The target is a DUF2187 domain-containing protein from Metabacillus, and the sequence used here may be just one domain of it. The site is a patch of strands and adjoining loops that mixes charged, polar and hydrophobic side chains. The binder is an antibody Fv, numbered sequentially along each chain. Everything here is computed, not measured: the complexes are predictions, and each effect on binding is judged from how good the modelled interface looks.

Target sequence: MHKEQPHSVTTVDYKRIDDNKCFVEVKGYDAILGSEFKGVIKFLNGEPFGDIIHPLNSSLSPDCRVFVTTYLITKYNEGEYN

Starting Fv: VH: EVKLHQSGAELVNPGASVKISCKAPGYTFTRGNMEWVKQRPGHGLEWIGEIRLRNGKTNYNEKFKDKATFTADTSSNTAYMQLSSLTSDDSAVYYCAKKGFRYWGQGTTVTVSS VL: DIELTQSPSSMYASLGERVTITCKASQDIDGDLNWFQQKPGKSPKTLIYHADYLHDGVPSRFSGSGSGQDYSLIISSLEFEDMGIYYCLQIHGSSWTFGGGTKLELK

Here is the predicted structure of the unmutated complex.
Amino acid sequence: MHKEQPHSVTTVDYKRIDDNKCFVEVKGYDAILGSEFKGVIKFLNGEPFGDIIHPLNSSLSPDCRVFVTTYLITKYNEGEYN
Amino acid sequence: EVKLHQSGAELVNPGASVKISCKAPGYTFTRGNMEWVKQRPGHGLEWIGEIRLRNGKTNYNEKFKDKATFTADTSSNTAYMQLSSLTSDDSAVYYCAKKGFRYWGQGTTVTVSS
Amino acid sequence: DIELTQSPSSMYASLGERVTITCKASQDIDGDLNWFQQKPGKSPKTLIYHADYLHDGVPSRFSGSGSGQDYSLIISSLEFEDMGIYYCLQIHGSSWTFGGGTKLELK
Repeated sequence: MHKEQPHSVTTVDYKRIDDNKCFVEVKGYDAILGSEFKGVIKFLNGEPFGDIIHPLNSSLSPDCRVFVTTYLITKYNEGEYN
Repeated sequence: EVKLHQSGAELVNPGASVKISCKAPGYTFTRGNMEWVKQRPGHGLEWIGEIRLRNGKTNYNEKFKDKATFTADTSSNTAYMQLSSLTSDDSAVYYCAKKGFRYWGQGTTVTVSS
Repeated sequence: DIELTQSPSSMYASLGERVTITCKASQDIDGDLNWFQQKPGKSPKTLIYHADYLHDGVPSRFSGSGSGQDYSLIISSLEFEDMGIYYCLQIHGSSWTFGGGTKLELK
């Protein structure tokens, strides 16, 4: 059986703490691993941090990690987490 | 990769003012804050404060609020720090930094003559 | 203000040795801590940001760990080029502070 579901990620919720810091909850699907994921991301000074996007320690496949990181940065820069 | 270029060394008299510039790449200039840091010989690093480049909002370390003034010019992609009423305690190397201190300028040495 | 206490203030280590430098915060800073290396006459160079993220171009022998109040910078196998002064910085509060520095010398 082949799964044809692509990588996906959506924002579940976010909370702005101050001008420099906010938290973003996401959920999604890793098409390479064939599994769902959830995570919480801290944005600090415009950069995202969290276990699921960690360059060395993420449980996501490398392609999915980059996909999620790009999504987060794009949403942040578009003002979606203001 | 963000490269920050600071203005050159300054030799100044006590009581004078000096203005240090920090130029950043234009494509990222208005993102985030420009940070300013002081390092005296034999002392560590001290955070002076920051300016939010999008809107000019400043946040100063209480120790430096009457010493330092930050401005920015988006048309030249340059941030500035002015130090006023200089004393020998102001002799130091001053750095700018961006992206939560991930990128640092090369430093500007200010020497206040005795 | 949040105080950072670095330990040790100076140390000697041999090539190939595992080196650990610690930084203790006066309160929980939720991983809002960076590590820098500074060589004489040079600007600080970022090694680790947000406790355990390796900055681009930094050799993989460098790593960071910790949470809450207690953080460490680790050099898994010391190289000659690793000599210098190491600083931690917290960016958790409204006024940011550096640790006092750790001077690392060969031998």

In the starting model, heavy CDR-H1 and CDR-H2 meet the target loop at D19 and N20, while CDR-H3 pairs with target E47. Light CDR-L1 faces target K21, K42 and L44, and CDR-L2 lies against the target stretch from F49 to P55. Each mutant is built on the best design so far, the incumbent, and compared with it.

Light Y53F, in CDR-L2, is predicted to strongly disfavor binding. The tyrosine rests against target F49, H54 and P55 and hydrogen bonds to the backbone of target G50. Phenylalanine keeps the ring but drops the hydroxyl, and the mutant has no reliable docking pose. That suggests the hydroxyl matters in this setting, though there are no trustworthy new contacts to check the idea against.

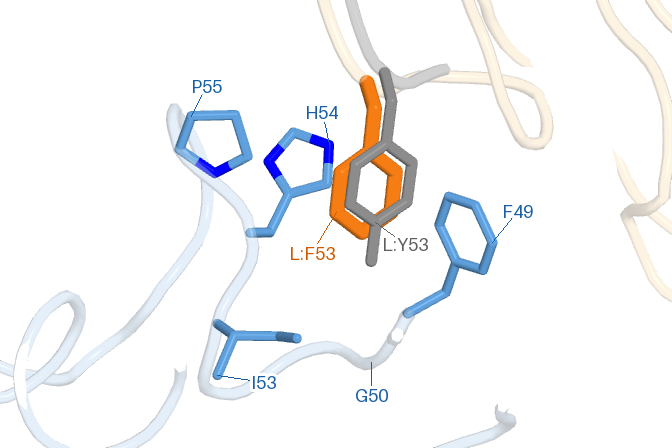
Light Y53F beside target F49, G50, I53, H54 and P55, with the old side chain in gray, the new one in orange and target residues in blue. Dashes in these pictures mark polar contacts in a single prediction; the text counts only contacts that most of the models share.

Heavy K99Y plus light Y53M leaves the Fv a much weaker binder in the prediction. Heavy K99, in CDR-H3, lies along target E47 and forms a salt bridge with it, which a neutral tyrosine cannot do. Methionine at light 53 is hydrophobic, but lacks both the flat ring and the hydroxyl. The model finds no convincing placement, and either swap could be responsible.

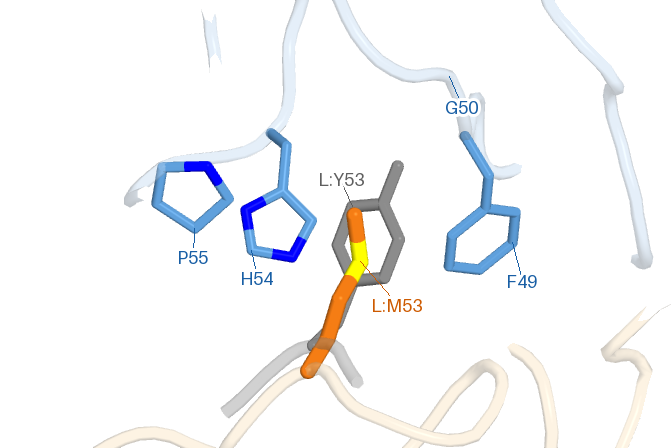
Light Y53M with target F49, G50, H54 and P55.

With heavy R31L and light D52R, the modelled complex seems far more loosely bound. Heavy R31, in CDR-H1, only grazes target N77, whereas light D52 hydrogen bonds to target H54 through both backbone and side chain. Replacing that short acid with a long, positive arginine looks like the more disruptive swap. Still, the two come together and the resulting pose is uncertain, so that is only a suspicion.

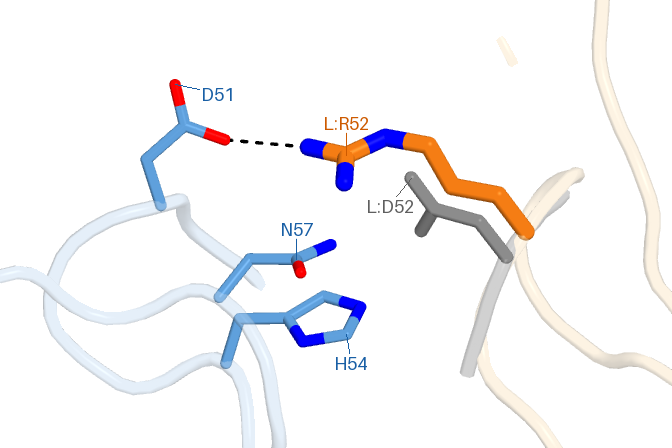
Light D52R with target D51, H54 and N57.

In the light H50W plus light Y53F mutant, predicted recognition of the target is much poorer than in the incumbent. Light H50 hydrogen bonds to target K42 and sits against target F49. Tryptophan is bulkier and lacks the ring nitrogen that lets histidine accept a hydrogen bond from lysine. No dependable pose emerges, but Y53F already does that alone, so all we learn about H50W is that it offers no rescue.

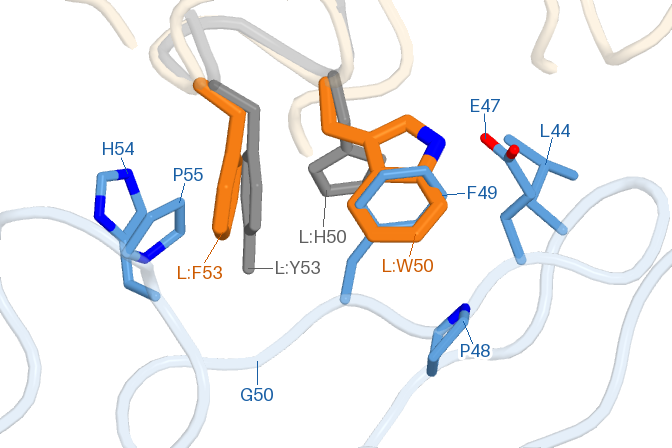
Light H50W and Y53F laid onto the incumbent's pose, with target L44, E47, P48, F49, G50, H54 and P55.

For light D30A with light Y53S, the model expects binding to fall sharply. Light D30, in CDR-L1, holds target K42 with a salt bridge and a backbone hydrogen bond, and alanine removes the charge. Serine at light 53 keeps a hydroxyl, but on a side chain probably too short to reach target G50 or cover F49. The model cannot settle on a complex, and the blame can't be divided.

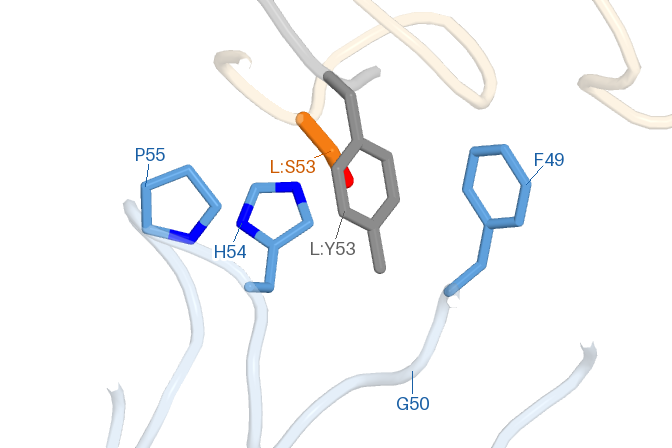
Light Y53S with target F49, G50, H54 and P55.

So here's the deal with light D32A: it is predicted to bind about the same, and the incumbent stays. This CDR-L1 aspartate forms salt bridges with target K21 and K42 and leans on target L44, while alanine merely brushes L44. You might expect a penalty for that. Perhaps the bridges only just repay the cost of stripping water from the charges, or perhaps light D30 satisfies target K42 well enough.

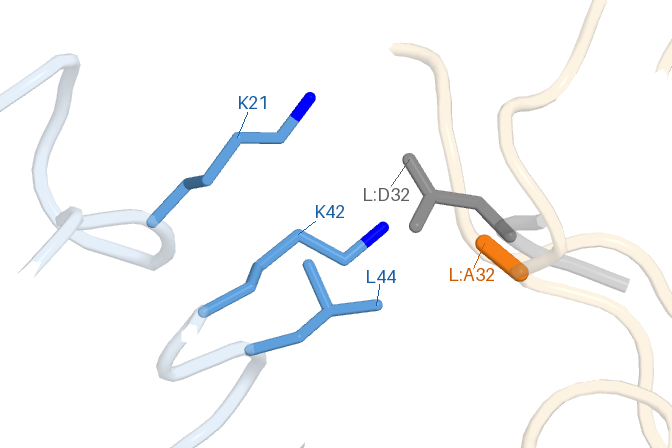
Light D32A with target K21, K42 and L44.

Light D30L is predicted to weigh heavily against binding. Leucine has roughly the shape of aspartate, but it puts a hydrocarbon where the positive tip of target K42 had an acidic partner, and the model loses any firm pose. A leucine backbone could in principle still hydrogen bond, so the lost charge is the likely problem. Compare D32A: neighboring aspartates that reach the same lysine need not be equally replaceable.

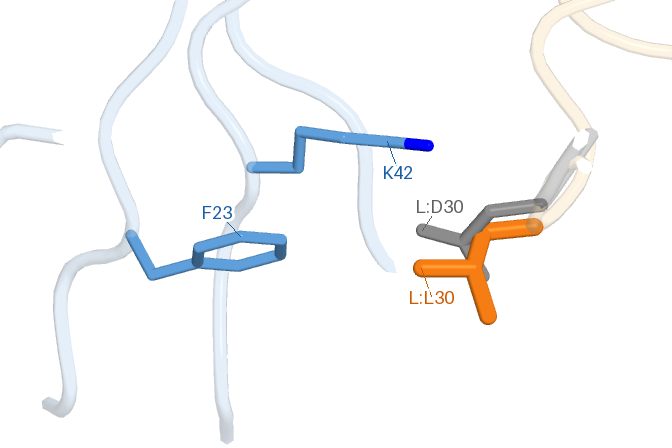
Light D30L with target F23 and K42.

Heavy R52I leaves the Fv about as good a binder, computationally, and is not carried forward. The CDR-H2 arginine lies against target D19 and hydrogen bonds to its backbone and to target N20. Isoleucine keeps only the packing on D19. Meanwhile heavy K57 settles against D19 and light W96 against N20, though heavy R54 ends up near the like charge of target R16. The new packing may roughly offset what is lost.

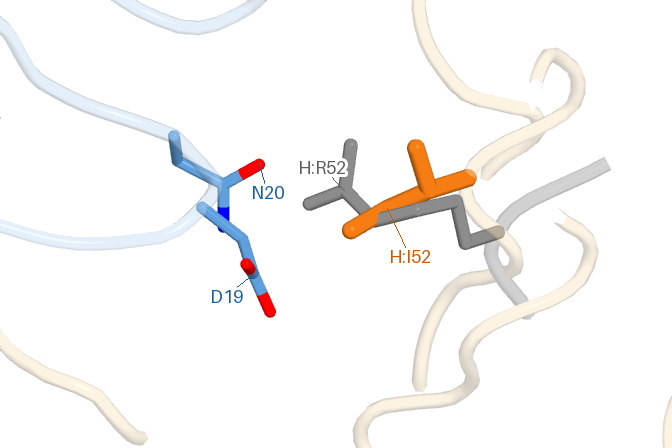
Heavy R52I with target D19 and N20.

With light Y53E, the predicted complex seems much more loosely bound, with no credible pose. Glutamate puts a negative charge where the ring met target F49, H54 and P55. That largely nonpolar surface is probably a poor place for a carboxylate, which also cannot normally donate a hydrogen bond as the tyrosine hydroxyl can.

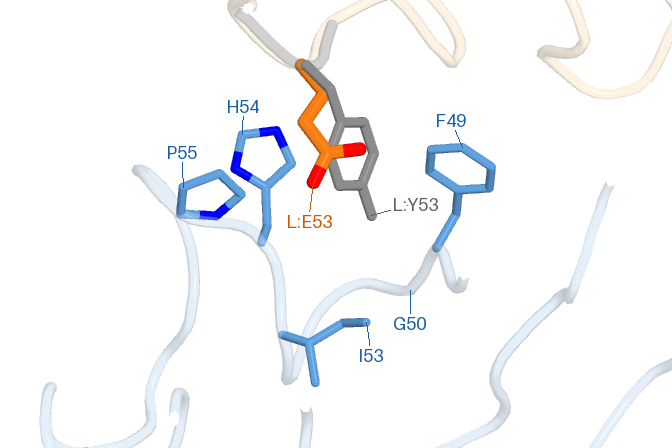
Light Y53E laid onto the incumbent's pose, with target F49, G50, I53, H54 and P55.

In the heavy R102S plus light Y53K mutant, modelled recognition is poorer than in the incumbent. Heavy R102 forms a salt bridge with target E47, whereas serine makes no lasting contact. The lysine at light 53 leaves the tyrosine's patch and just skims target L44 and N45, with the Fv docked in a different way. These contacts therefore describe another arrangement, and say little about either swap in the original one.

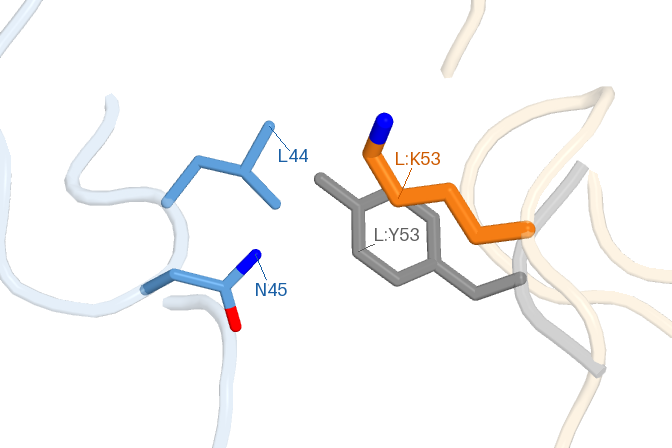
Light Y53K with target L44 and N45, the old binder laid onto the new pose.

For light Y53K alone, the model expects binding to fall a long way, and it finds no pose to trust. A flexible, charged lysine seems a poor substitute for a ring against target F49 and P55, and glutamate shows that the opposite charge does no better. The predicted drop is larger than with heavy R102S included, but that mutant docks differently, so I wouldn't read R102S as helpful.

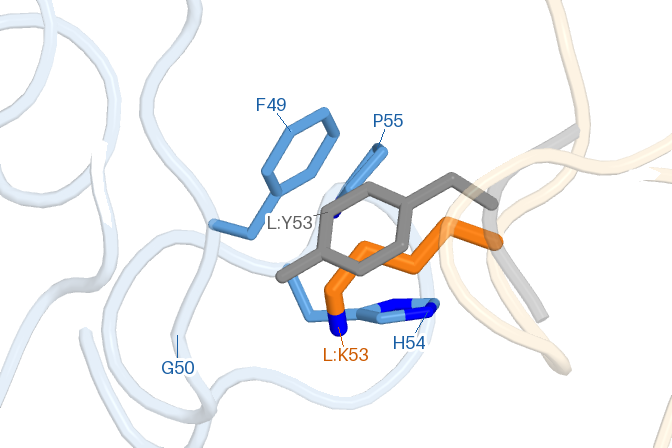
Light Y53K laid onto the incumbent's pose, with target F49, G50, H54 and P55.

Here's the deal with heavy N33S plus heavy F101T: the pair is predicted to bind better, and becomes the incumbent. Heavy N33 hydrogen bonds to target N20, and serine gives that up. Neither phenylalanine nor threonine at heavy 101 is in steady contact with the target, and the salt bridge from heavy K99 to target E47 also disappears. The contacts don't explain this gain. An indirect effect on CDR-H3 shape is possible, but neither swap is tested alone.

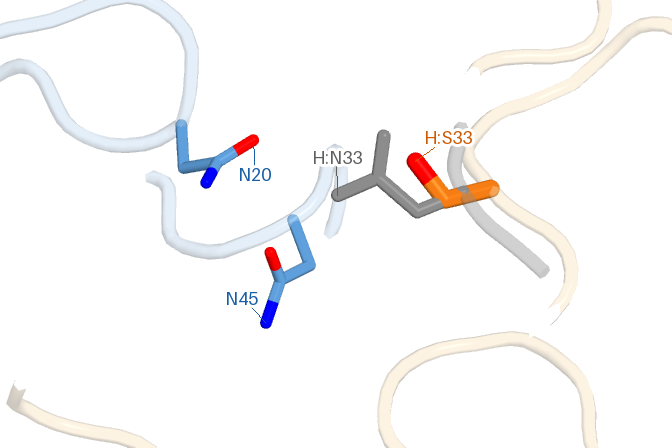
Heavy N33S with target N20 and N45.

Light Y53V, on this new background, is predicted to disfavor binding. Valine still rests on target P55, but loses target F49 and H54 along with the hydrogen bond to G50. A small branched side chain apparently covers too little of the patch. The changed background makes it hard to rank valine against the earlier swaps at this position.

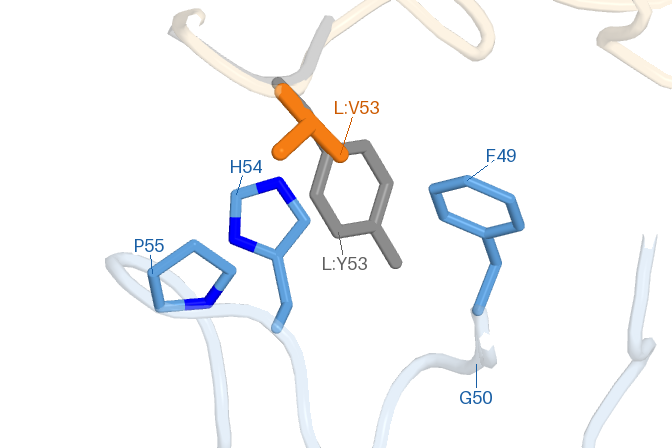
Light Y53V with target F49, G50, H54 and P55.

Heavy S33N with light Y53W leaves the Fv a stronger binder in the model, and this mutant takes over as incumbent. Restoring heavy N33 brings back its hydrogen bond to target N20, and heavy R31 picks up one to the backbone of target G46. Tryptophan loses the bond to target G50, but keeps F49, H54 and P55 and extends to target I53. Its larger surface may make up for the missing hydroxyl in a way phenylalanine's cannot, though credit can't be split between the swaps. Heavy F101T and light Y53W now remain as the differences from the start.

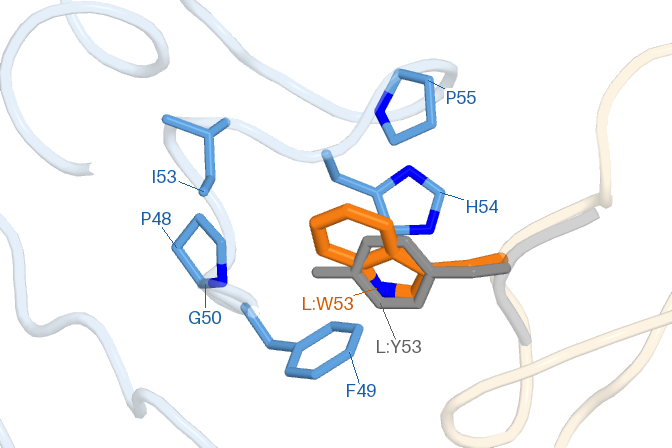
Light Y53W with target P48, F49, G50, I53, H54 and P55.

With heavy G100N, the predicted complex seems more tightly bound, so the swap is kept. Glycine at this CDR-H3 position hardly reaches target N45. Asparagine nestles against N45 and hydrogen bonds both to it and to the backbone of target L44, while heavy R31 lets go of target G46. This is a single swap with a plausible explanation: a short amide, able to donate and accept hydrogen bonds, fills a gap lined with polar groups.

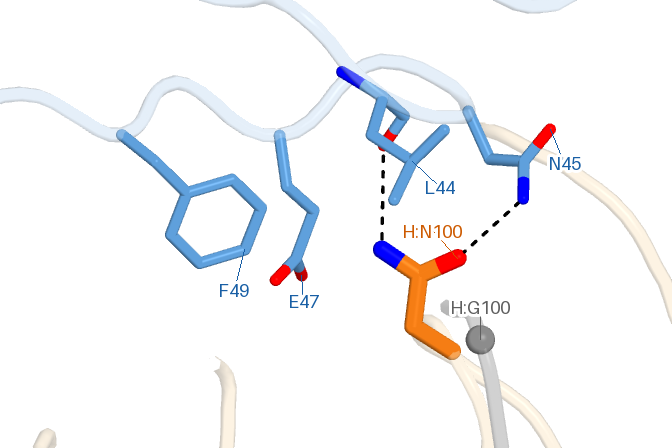
Heavy G100N with target L44, N45, E47 and F49.

In the heavy T28S plus light G93S mutant, predicted recognition is poorer than in the incumbent, so both swaps are dropped. Neither position, in CDR-H1 and CDR-L3 respectively, keeps a contact with the target before or after. The contacts offer no explanation, although a change in loop conformation is conceivable.

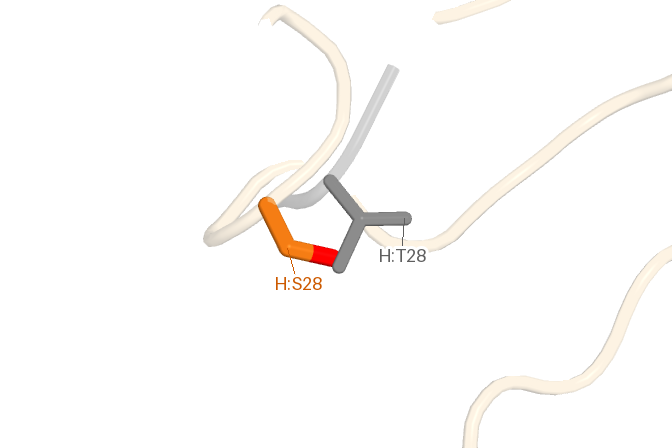
Heavy T28S, with no target residue close enough to be drawn.

The overall best design carries heavy G100N, heavy F101T and light Y53W. Its predicted binding is far better than that of the start, and the modelled interface is confident. In that model heavy K99 again bridges to target E47, heavy N33 hydrogen bonds to target N45, heavy E50 to target N20, and light L54 rests on target L56.

Best design: VH: EVKLHQSGAELVNPGASVKISCKAPGYTFTRGNMEWVKQRPGHGLEWIGEIRLRNGKTNYNEKFKDKATFTADTSSNTAYMQLSSLTSDDSAVYYCAKKNTRYWGQGTTVTVSS VL: DIELTQSPSSMYASLGERVTITCKASQDIDGDLNWFQQKPGKSPKTLIYHADWLHDGVPSRFSGSGSGQDYSLIISSLEFEDMGIYYCLQIHGSSWTFGGGTKLELK

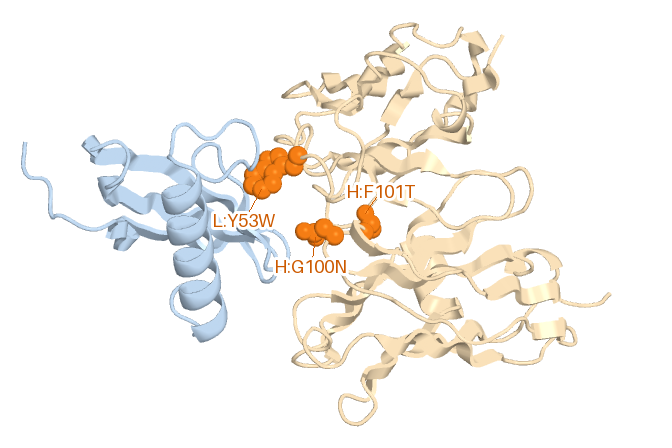
The whole final complex, with the target in pale blue, the binder in pale orange and side chains that differ from the start as orange spheres.

So what does this target want? The predictions favor a large aromatic with a polar group at light 53, tyrosine or tryptophan, spread over target F49, H54 and P55. They also favor aspartate at light 30 facing target K42, and asparagine at heavy 100 to meet target N45 and the L44 backbone. Threonine at heavy 101 belongs to the best design, though its own contribution is unresolved.

Around that core, the best model keeps positive heavy K99 and R102 at target E47, and hydrogen-bonding light H50 and D52 at target K42 and H54, but these are only ever changed alongside other swaps. Light D32 and heavy R52 look more negotiable, tolerating alanine and isoleucine respectively. The predictions argue against small, aliphatic or charged side chains at light 53, against phenylalanine there, and against trading the light 30 acid for a hydrophobe. They also caution against assuming that a position is free to change just because it doesn't touch the target.